The target, a putative pyridoxine/pyridoxamine 5'-phosphate oxidase from Actinomycetes: MSAQLPDKLKALLDSPVFVVVATAQPDGSPHASPVWIKRDGDDVLFSTTVDRRKPKNIQHDPRVSVVVVPPDSPYTYAEIRGTAEMTTEGGQELIDELSMKYTGKKYREFNPAAAQDAERLVVRITPRKIVGTL

The starting minibinder, 93 residues long: GKSLEEILKETKEEFIEVFKEAREEYKKNKDPESELAVEALFLYHEIAALLRLLKKEKGEPPPKIIIPDADIFADYMFFNKDGQAQIKEILSQ

Folding the sequences together gives this model.
Amino acid sequence: MSAQLPDKLKALLDSPVFVVVATAQPDGSPHASPVWIKRDGDDVLFSTTVDRRKPKNIQHDPRVSVVVVPPDSPYTYAEIRGTAEMTTEGGQELIDELSMKYTGKKYREFNPAAAQDAERLVVRITPRKIVGTL
Amino acid sequence: GKSLEEILKETKEEFIEVFKEAREEYKKNKDPESELAVEALFLYHEIAALLRLLKKEKGEPPPKIIIPDADIFADYMFFNKDGQAQIKEILSQ
């Protein structure tokens, strides 16, 4: 059963806020890193490539945690506990949208080395439970 | 307790140390999501947050800082001259 994002959290996720995505490594230990995201309804999307740690972890265990702390309000936060699915469909479009959101430039303008990237993935996180003070 | 300026100075010193080590490790493993690379990125986020607070205290405009996604940070900051120039500018503040 998917959870619905509260309106305040939706507004925050629509801004160029960073979220921390935590995934489970094959040995069960956590891996966490900050990412660019886009909201799609109640889902959270982020971009990666097929050869990175997060997609390998998600392939092994699709459970993820997403934590966001508003940049100017450190006593508030949300954790979105969810499951991730991955597709190559729309991968280039997503990284361009994210680059525009966070940098004001399309991805290859921002990072010319991107021409050497492996194939881009869309990671879609479906919320299952939302915890926090937002 | 420590002032924001003292915390920023210490955070910059830690970032420089971790960044150099992460860059050397990246040359060998090409893993932008290694523990050291991600640690450098979190320290960069902390520097940006501290600078924002300090400039607000002084009545100055917020700093213009672009923080790459974890997937991109290594390629952009370690070897791209625009990324390296941004790091030099931020560390000089």
């Amino acid at each position: 059963m998917s959870a619905q994002l509260p309106d305040k959290l939706k507004a925050l996720l629509d801004s160029p806020v960073f979220v921390v995505v935590a995934t489970a490594q094959p040995d069960g230990s956590p891996h966490a890193s900050p990412v660019w995201i886009k909201r799609d309804g109640d889902d959270v999307l982020f971009s990666t490539t097929v050869d990175r740690r997060k997609p390998k972890n998600i392939q092994h265990d699709p459970r993820v945690s997403v934590v966001v702390v508003p940049p100017d309000s450190p006593y508030t936060y949300a954790e979105i506990r969810g499951t991730a699915e991955m597709t190559t469909e729309g991968g280039q479009e997503l990284i361009d949208e994210l680059s525009m959101k966070y940098t004001g430039k399309k991805y290859r303008e921002f990072n010319p080395a991107a021409a050497q990237d492996a194939e881009r993935l869309v990671v879609r996180i479906t919320p299952r439970k939302i915890v926090g003070t937002l | 307790g420590k002032s924001l300026e003292e915390i920023l100075k210490e955070t910059k010193e830690e970032f420089i140390e971790v960044f150099k080590e992460a860059r050397e490790e990246y040359k060998k493993n090409k893993d932008p999501e290694s523990e050291l690379a991600v640690e450098a990125l979190f320290l960069y986020h902390e520097i940006a947050a501290l600078l924002r607070l300090l400039k607000k205290e002084k009545g100055e405009p917020p700093p213009k800082i672009i923080i790459p996604d974890a997937d991109i940070f290594a390629d952009y900051m370690f070897f791209n001259k625009d990324g390296q120039a941004q790091i030099k500018e931020i560390l000089s503040q």

The target site combines a nonpolar patch (Phe18, Val20, Pro34), aromatic side chains (Trp36, Tyr107, Phe110) and basic residues (Arg52, Arg53, Lys54, Arg120). Every structure and effect on binding described here is a computational prediction, not an experimental measurement. Each step alters the current lead, initially the starting design. Substituted residues are always the binder's, and their contact partners the target's.

Q: What follows from isoleucine in place of Phe42, serine in place of Arg52 and isoleucine in place of Pro68? Phe42, on the second helix, rests against target Val20, Ser33 and Pro34; the others only graze the target.

A: The modelled interface deteriorates, with no reliable placement of the binder. Isoleucine may cover the patch less well than a ring.

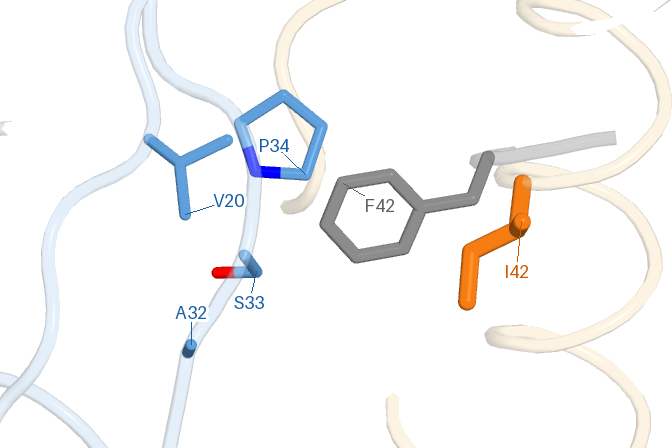
Isoleucine (orange) in place of Phe42 (gray), with target Val20, Ser33 and Pro34 (blue). Only one of the repeated predictions is pictured each time, with dashes for its possible hydrogen bonds; some don't hold up in repeat predictions, and the text doesn't count them.

Q: His45 touches target Phe18 and Pro34, Asp69 hydrogen-bonds to Trp36's backbone, and Ile72 meets Trp36 and Tyr107. What about valine, proline and glutamine in their respective places?

A: The calculation strongly disfavors them and leaves the contacts uncertain. Proline cannot supply aspartate's hydrogen bond, and glutamine may be too polar for its aromatic neighbors.

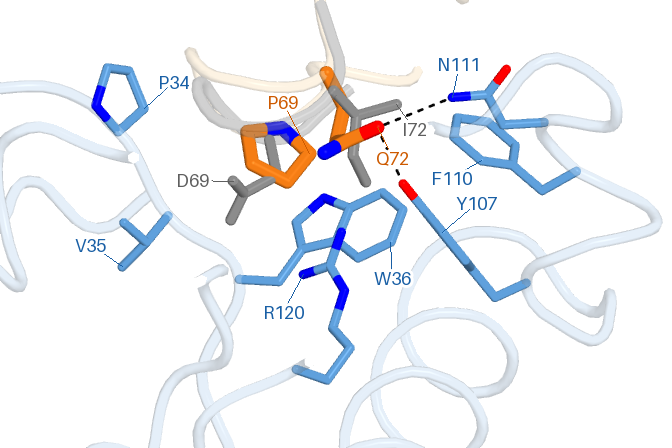
Glutamine in place of Ile72 and proline in place of Asp69, near target Trp36 and Tyr107.

Q: Loop residue Ile67 lies against target Phe18 and bonds through its backbone to Trp36. How does glutamate fare there, with phenylalanine in place of His45 and asparagine in place of Asp69?

A: The modelled interface deteriorates sharply, and no dependable arrangement emerges. A charge beside Phe18 is one plausible cost.

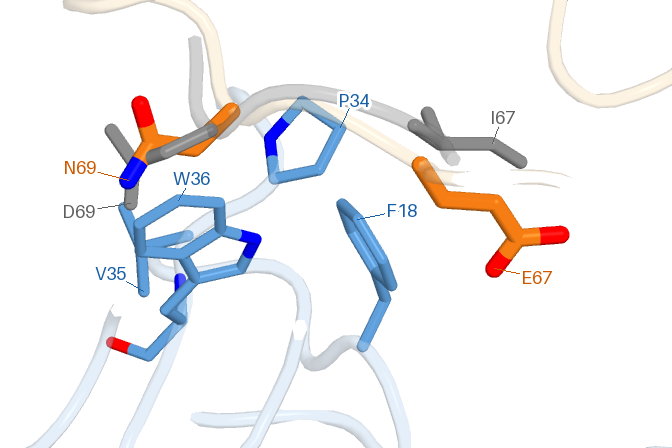
Asparagine in place of Asp69 and glutamate in place of Ile67, near target Phe18 and Trp36.

Q: What comes of isoleucine in place of Val38, which touches target Ser33, and serine in place of Ala70, whose backbone pairs with Pro34's?

A: The modelled interface improves, making this the current lead. Ser70 keeps the pairing and adds hydrogen bonds to target Lys54 and Pro34's backbone, while Ile38 makes only glancing contact. The new hydroxyl may outweigh losses such as binder Asp31's salt bridge to Arg53, though neither substitution is tested alone.

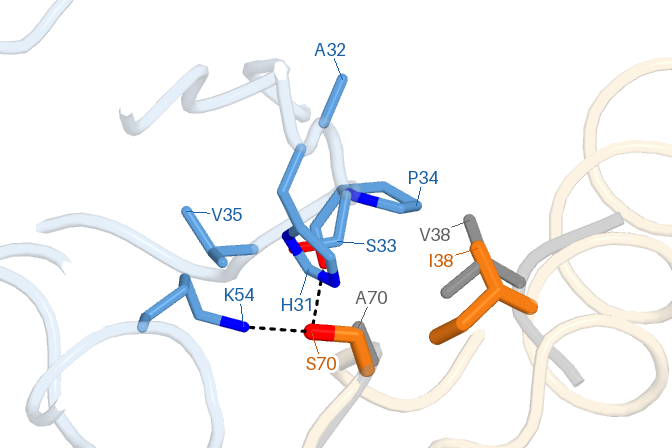
Serine in place of Ala70 and isoleucine in place of Val38, near target Ser33, Pro34 and Lys54.

Q: Glu33 pairs with target Lys54 and bonds to Arg53's backbone, binder Arg52 pairs with target Asp72, and Asn80 brushes Phe110 and Pro112. What if histidine, lysine and leucine take their respective places?

A: This step is heavily disfavored by the calculation, with no trustworthy binding geometry. Removing an acid beside basic target residues may contribute.

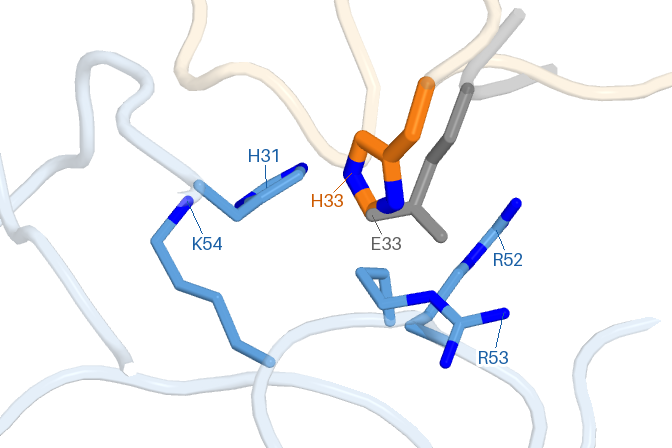
Histidine in place of Glu33, near target Arg52, Arg53 and Lys54.

Q: Ile72 now contacts target Trp36, Tyr107 and Asn111. What does methionine do there, alongside isoleucine in place of Leu51 and lysine in place of Ala85, both without lasting contacts?

A: The calculation favors the set, and all three carry forward. Met72 keeps the two aromatic partners, and binder Asp75 gains a hydrogen bond to Asn111. Flexible methionine may fit the rings while leaving room for that bond, although the other substitutions could act indirectly.

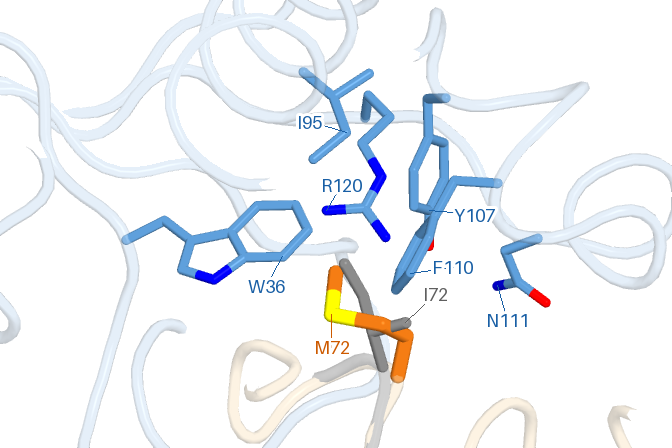
Methionine in place of Ile72, near target Trp36, Tyr107 and Asn111.

Q: What about lysine in place of Glu14, tryptophan in place of Leu53 and methionine in place of Asn80? Only Asn80 reaches the target, skimming Phe110 and Pro112.

A: The modelled interface deteriorates. Met80 settles against target Asn111 and Pro112, but binder Arg52 loses contact with target Pro71. These shifts offer no clear explanation.

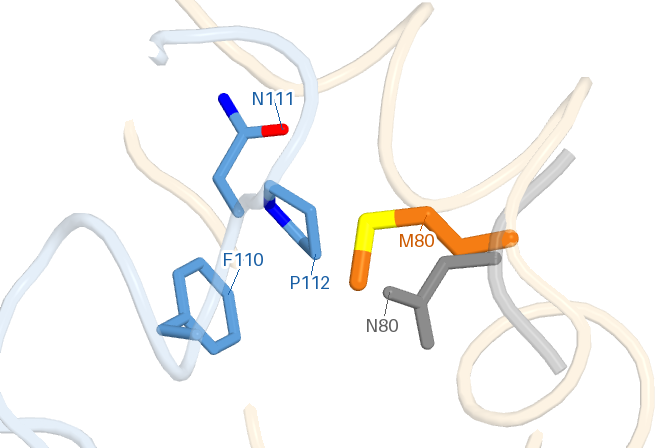
Methionine in place of Asn80, near target Phe110, Asn111 and Pro112.

Q: Helical residues Ile7, Glu21 and Ala37 have no consistent target partners. What happens with glutamine, lysine and asparagine in their respective places?

A: The modelled interface improves, and this becomes the current lead. The new residues also lack steady contacts. Elsewhere, binder Asp71 gains a salt bridge to Lys54, Asn80 bonds to Phe110's backbone, Phe42 trades Ser33 for Phe18, and His45 leaves Pro34. The benefit is presumably indirect.

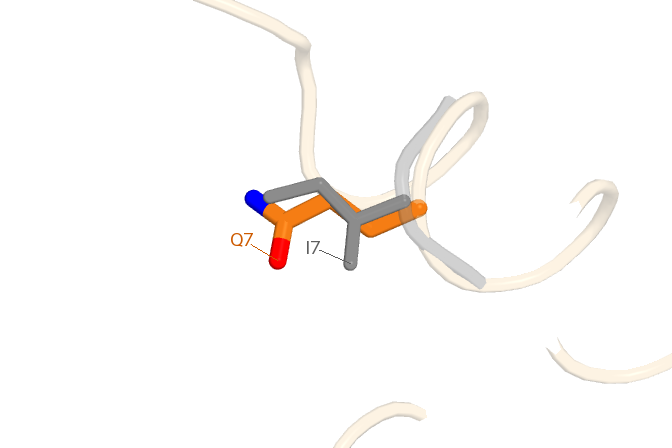
Glutamine in place of Ile7, with no target residue near enough to draw.

Q: How do aspartate in place of Glu33, valine in place of His45 and leucine in place of Asp69 fare? Glu33 touches target Arg52 and Arg53, His45 touches Phe18, and Asp69 touches Val35 and Trp36.

A: They are strongly disfavored by the calculation. Asp33 gains a salt bridge to target Arg52, but Leu69 lacks the hydrogen bond to Trp36, and binder Ser70 and Asp71 lose their links to Lys54. Asp69 may help position the whole loop.

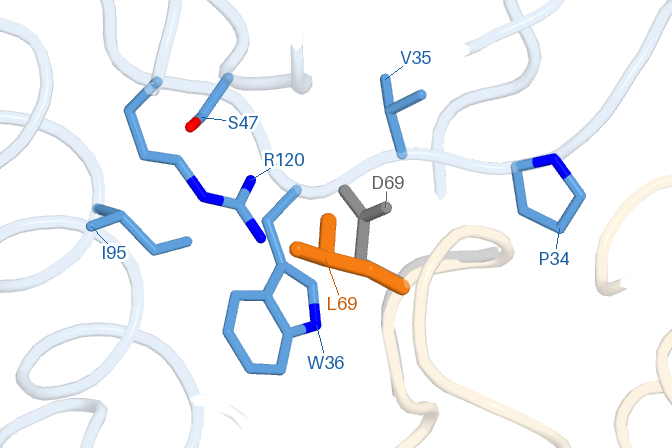
Leucine in place of Asp69, near target Val35 and Trp36.

Q: Glu33 bonds to target Arg53's backbone, His45 meets Phe18, and Pro68 grazes Trp36 and Phe110. What if tyrosine, phenylalanine and leucine take their respective places?

A: The modelled interface deteriorates greatly, leaving the binder's position unresolved. Larger rings may crowd the site, and losing proline may loosen the loop.

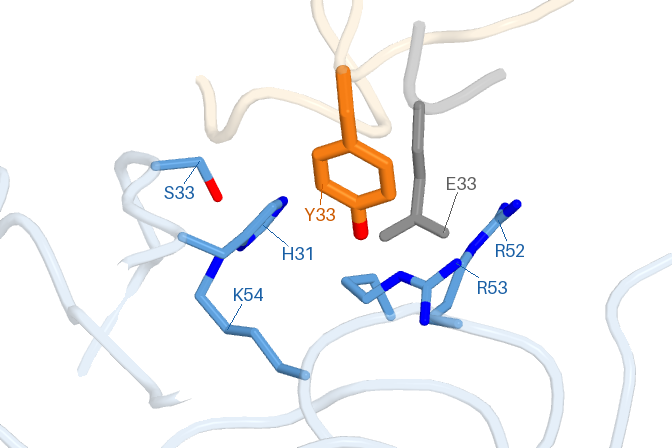
Tyrosine in place of Glu33, near target Arg52, Arg53 and Lys54.

Q: What results from alanine in place of Ile67, methionine in place of Ser70 and valine in place of Met72? Ile67 meets target Phe18, Ser70 bonds to Pro34 and Lys54, and Met72 lies against Trp36 and Tyr107.

A: The calculation disfavors this by a wide margin. These positions keep their backbone hydrogen bonds, but serine's side-chain bonds vanish and binder Asp71 loses target Thr48. The thinner polar network is a likely cause.

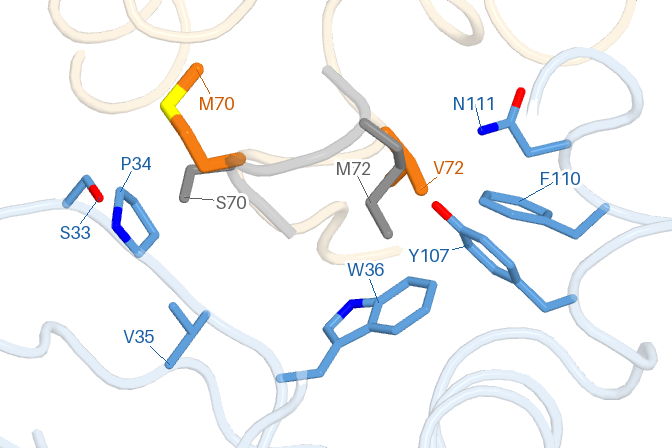
Valine in place of Met72 and methionine in place of Ser70, near target Pro34, Trp36 and Tyr107.

Q: Asp71 bonds to target Thr48 and pairs with Lys54 and Arg120; Asp75 bonds to Asn111 near the like-charged Asp117; Tyr76 leans on Phe110. What about lysine, asparagine and phenylalanine in their respective places?

A: The modelled interface deteriorates severely, yielding no credible complex. Repulsion between Lys71 and the basic target residues probably outweighs any relief near Asp117.

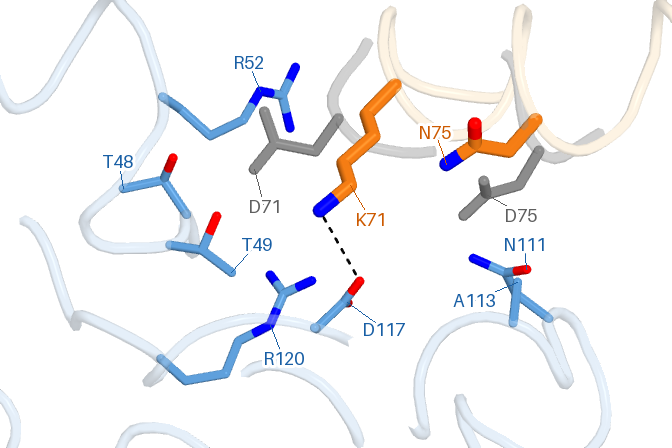
Lysine in place of Asp71 and asparagine in place of Asp75, near target Thr48, Asp117 and Arg120.

Q: And leucine in place of that same Asp71, with tyrosine in place of Pro32, which touches target Arg52, and phenylalanine in place of the lightly engaged Pro68?

A: The calculation strongly disfavors the combination and cannot place it reliably. Leucine can form neither of aspartate's salt bridges, and both prolines may matter for loop shape.

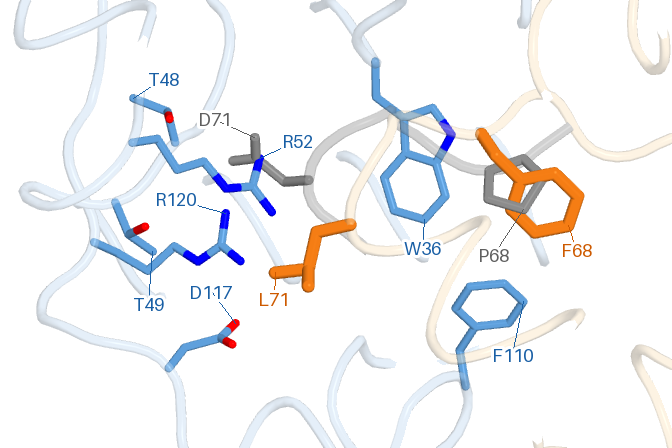
Leucine in place of Asp71 and phenylalanine in place of Pro68, near target Trp36, Thr48 and Arg120.

Q: Pro32 rests on target Arg52, while His45 and Ile67 share Phe18. How do tryptophan, aspartate and valine fare in their respective places?

A: The modelled interface deteriorates. Trp32 only skims target Arg52; Asp45 and Val67 retain Phe18, which exchanges binder Phe42 for Leu41. An acid and a shorter side chain may suit this nonpolar patch less well.

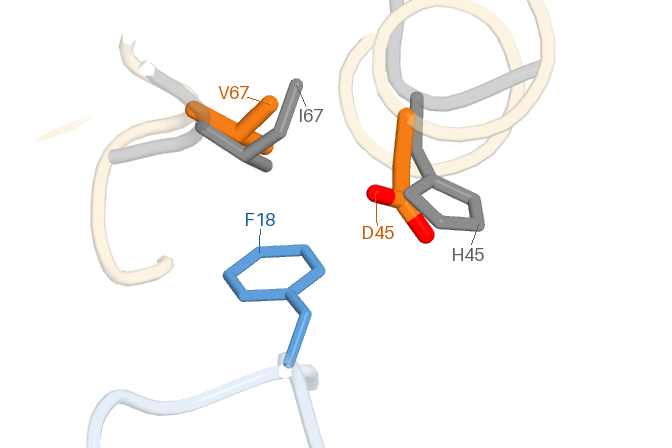
Valine in place of Ile67 and aspartate in place of His45, beside target Phe18.

Q: What follows from alanine in place of Leu41, methionine in place of Phe42 and aspartate in place of Asn80? Leu41 touches target Pro34, Phe42 spans Phe18, Val20 and Pro34, and Asn80 bonds to Phe110's backbone.

A: This step is heavily disfavored by the calculation. Ala41 loses steady contact, Met42 keeps only Pro34, Asp80 lacks the hydrogen bond, and binder Asp71 loses its bridge to Arg120. Reduced nonpolar coverage and lost polar links probably both contribute.

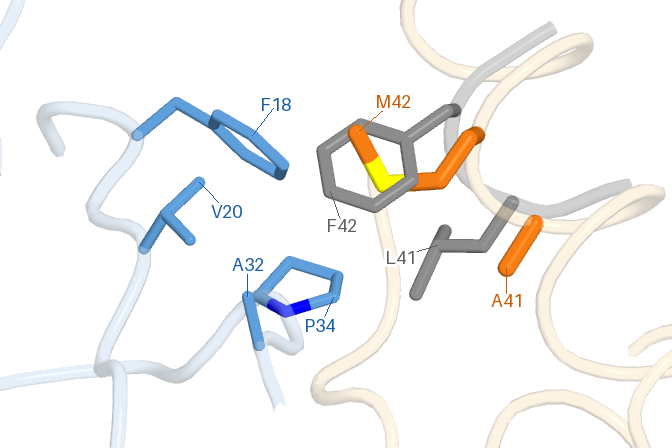
Methionine in place of Phe42 and alanine in place of Leu41, near target Phe18, Val20 and Pro34.

Q: What about valine in place of both Leu41 and Phe42 on that patch, with proline in place of Asp69, the partner of target Trp36's backbone?

A: The modelled interface deteriorates steeply, with no dependable contacts to inspect. Valines may be too short and tend to suit helices poorly, while proline may distort the loop.

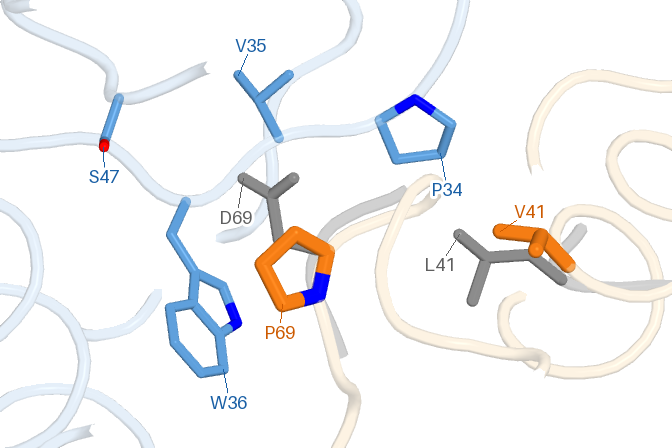
Proline in place of Asp69 and valine in place of Leu41, near target Pro34, Val35 and Trp36.

The best design overall comes from the eighth step: GKSLEEQLKETKEEFIEVFKKAREEYKKNKDPESELNIEALFLYHEIAALIRLLKKEKGEPPPKIIIPDSDMFADYMFFNKDGQKQIKEILSQ

It carries Gln7, Lys21, Asn37, Ile38, Ile51, Ser70, Met72 and Lys85. The calculation favors it far above the start and predicts its interface with confidence.

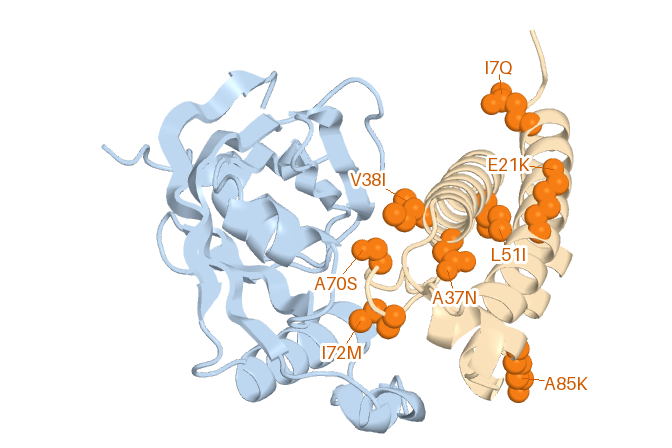
The final complex, with the target pale blue, the binder pale orange and the changed side chains as orange spheres.

The predictions favor a binder loop with Asp69 bonding to target Trp36's backbone, a small hydroxyl at 70 for Pro34 and Lys54, and an acid at 71 for Thr48, Lys54 and Arg120. They also favor substantial nonpolar side chains at binder positions 41, 42 and 67 over the nonpolar patch, and methionine at 72 against Trp36 and Tyr107. Binder Glu33, His45, Asp75, Tyr76 and Asn80 supply further contacts. Because substitutions come in groups, each preference is an inference, but the calculation argues against removing the loop's acids, replacing Pro32 or Pro68, shrinking the nonpolar side chains, or placing negative charge beside target Phe18.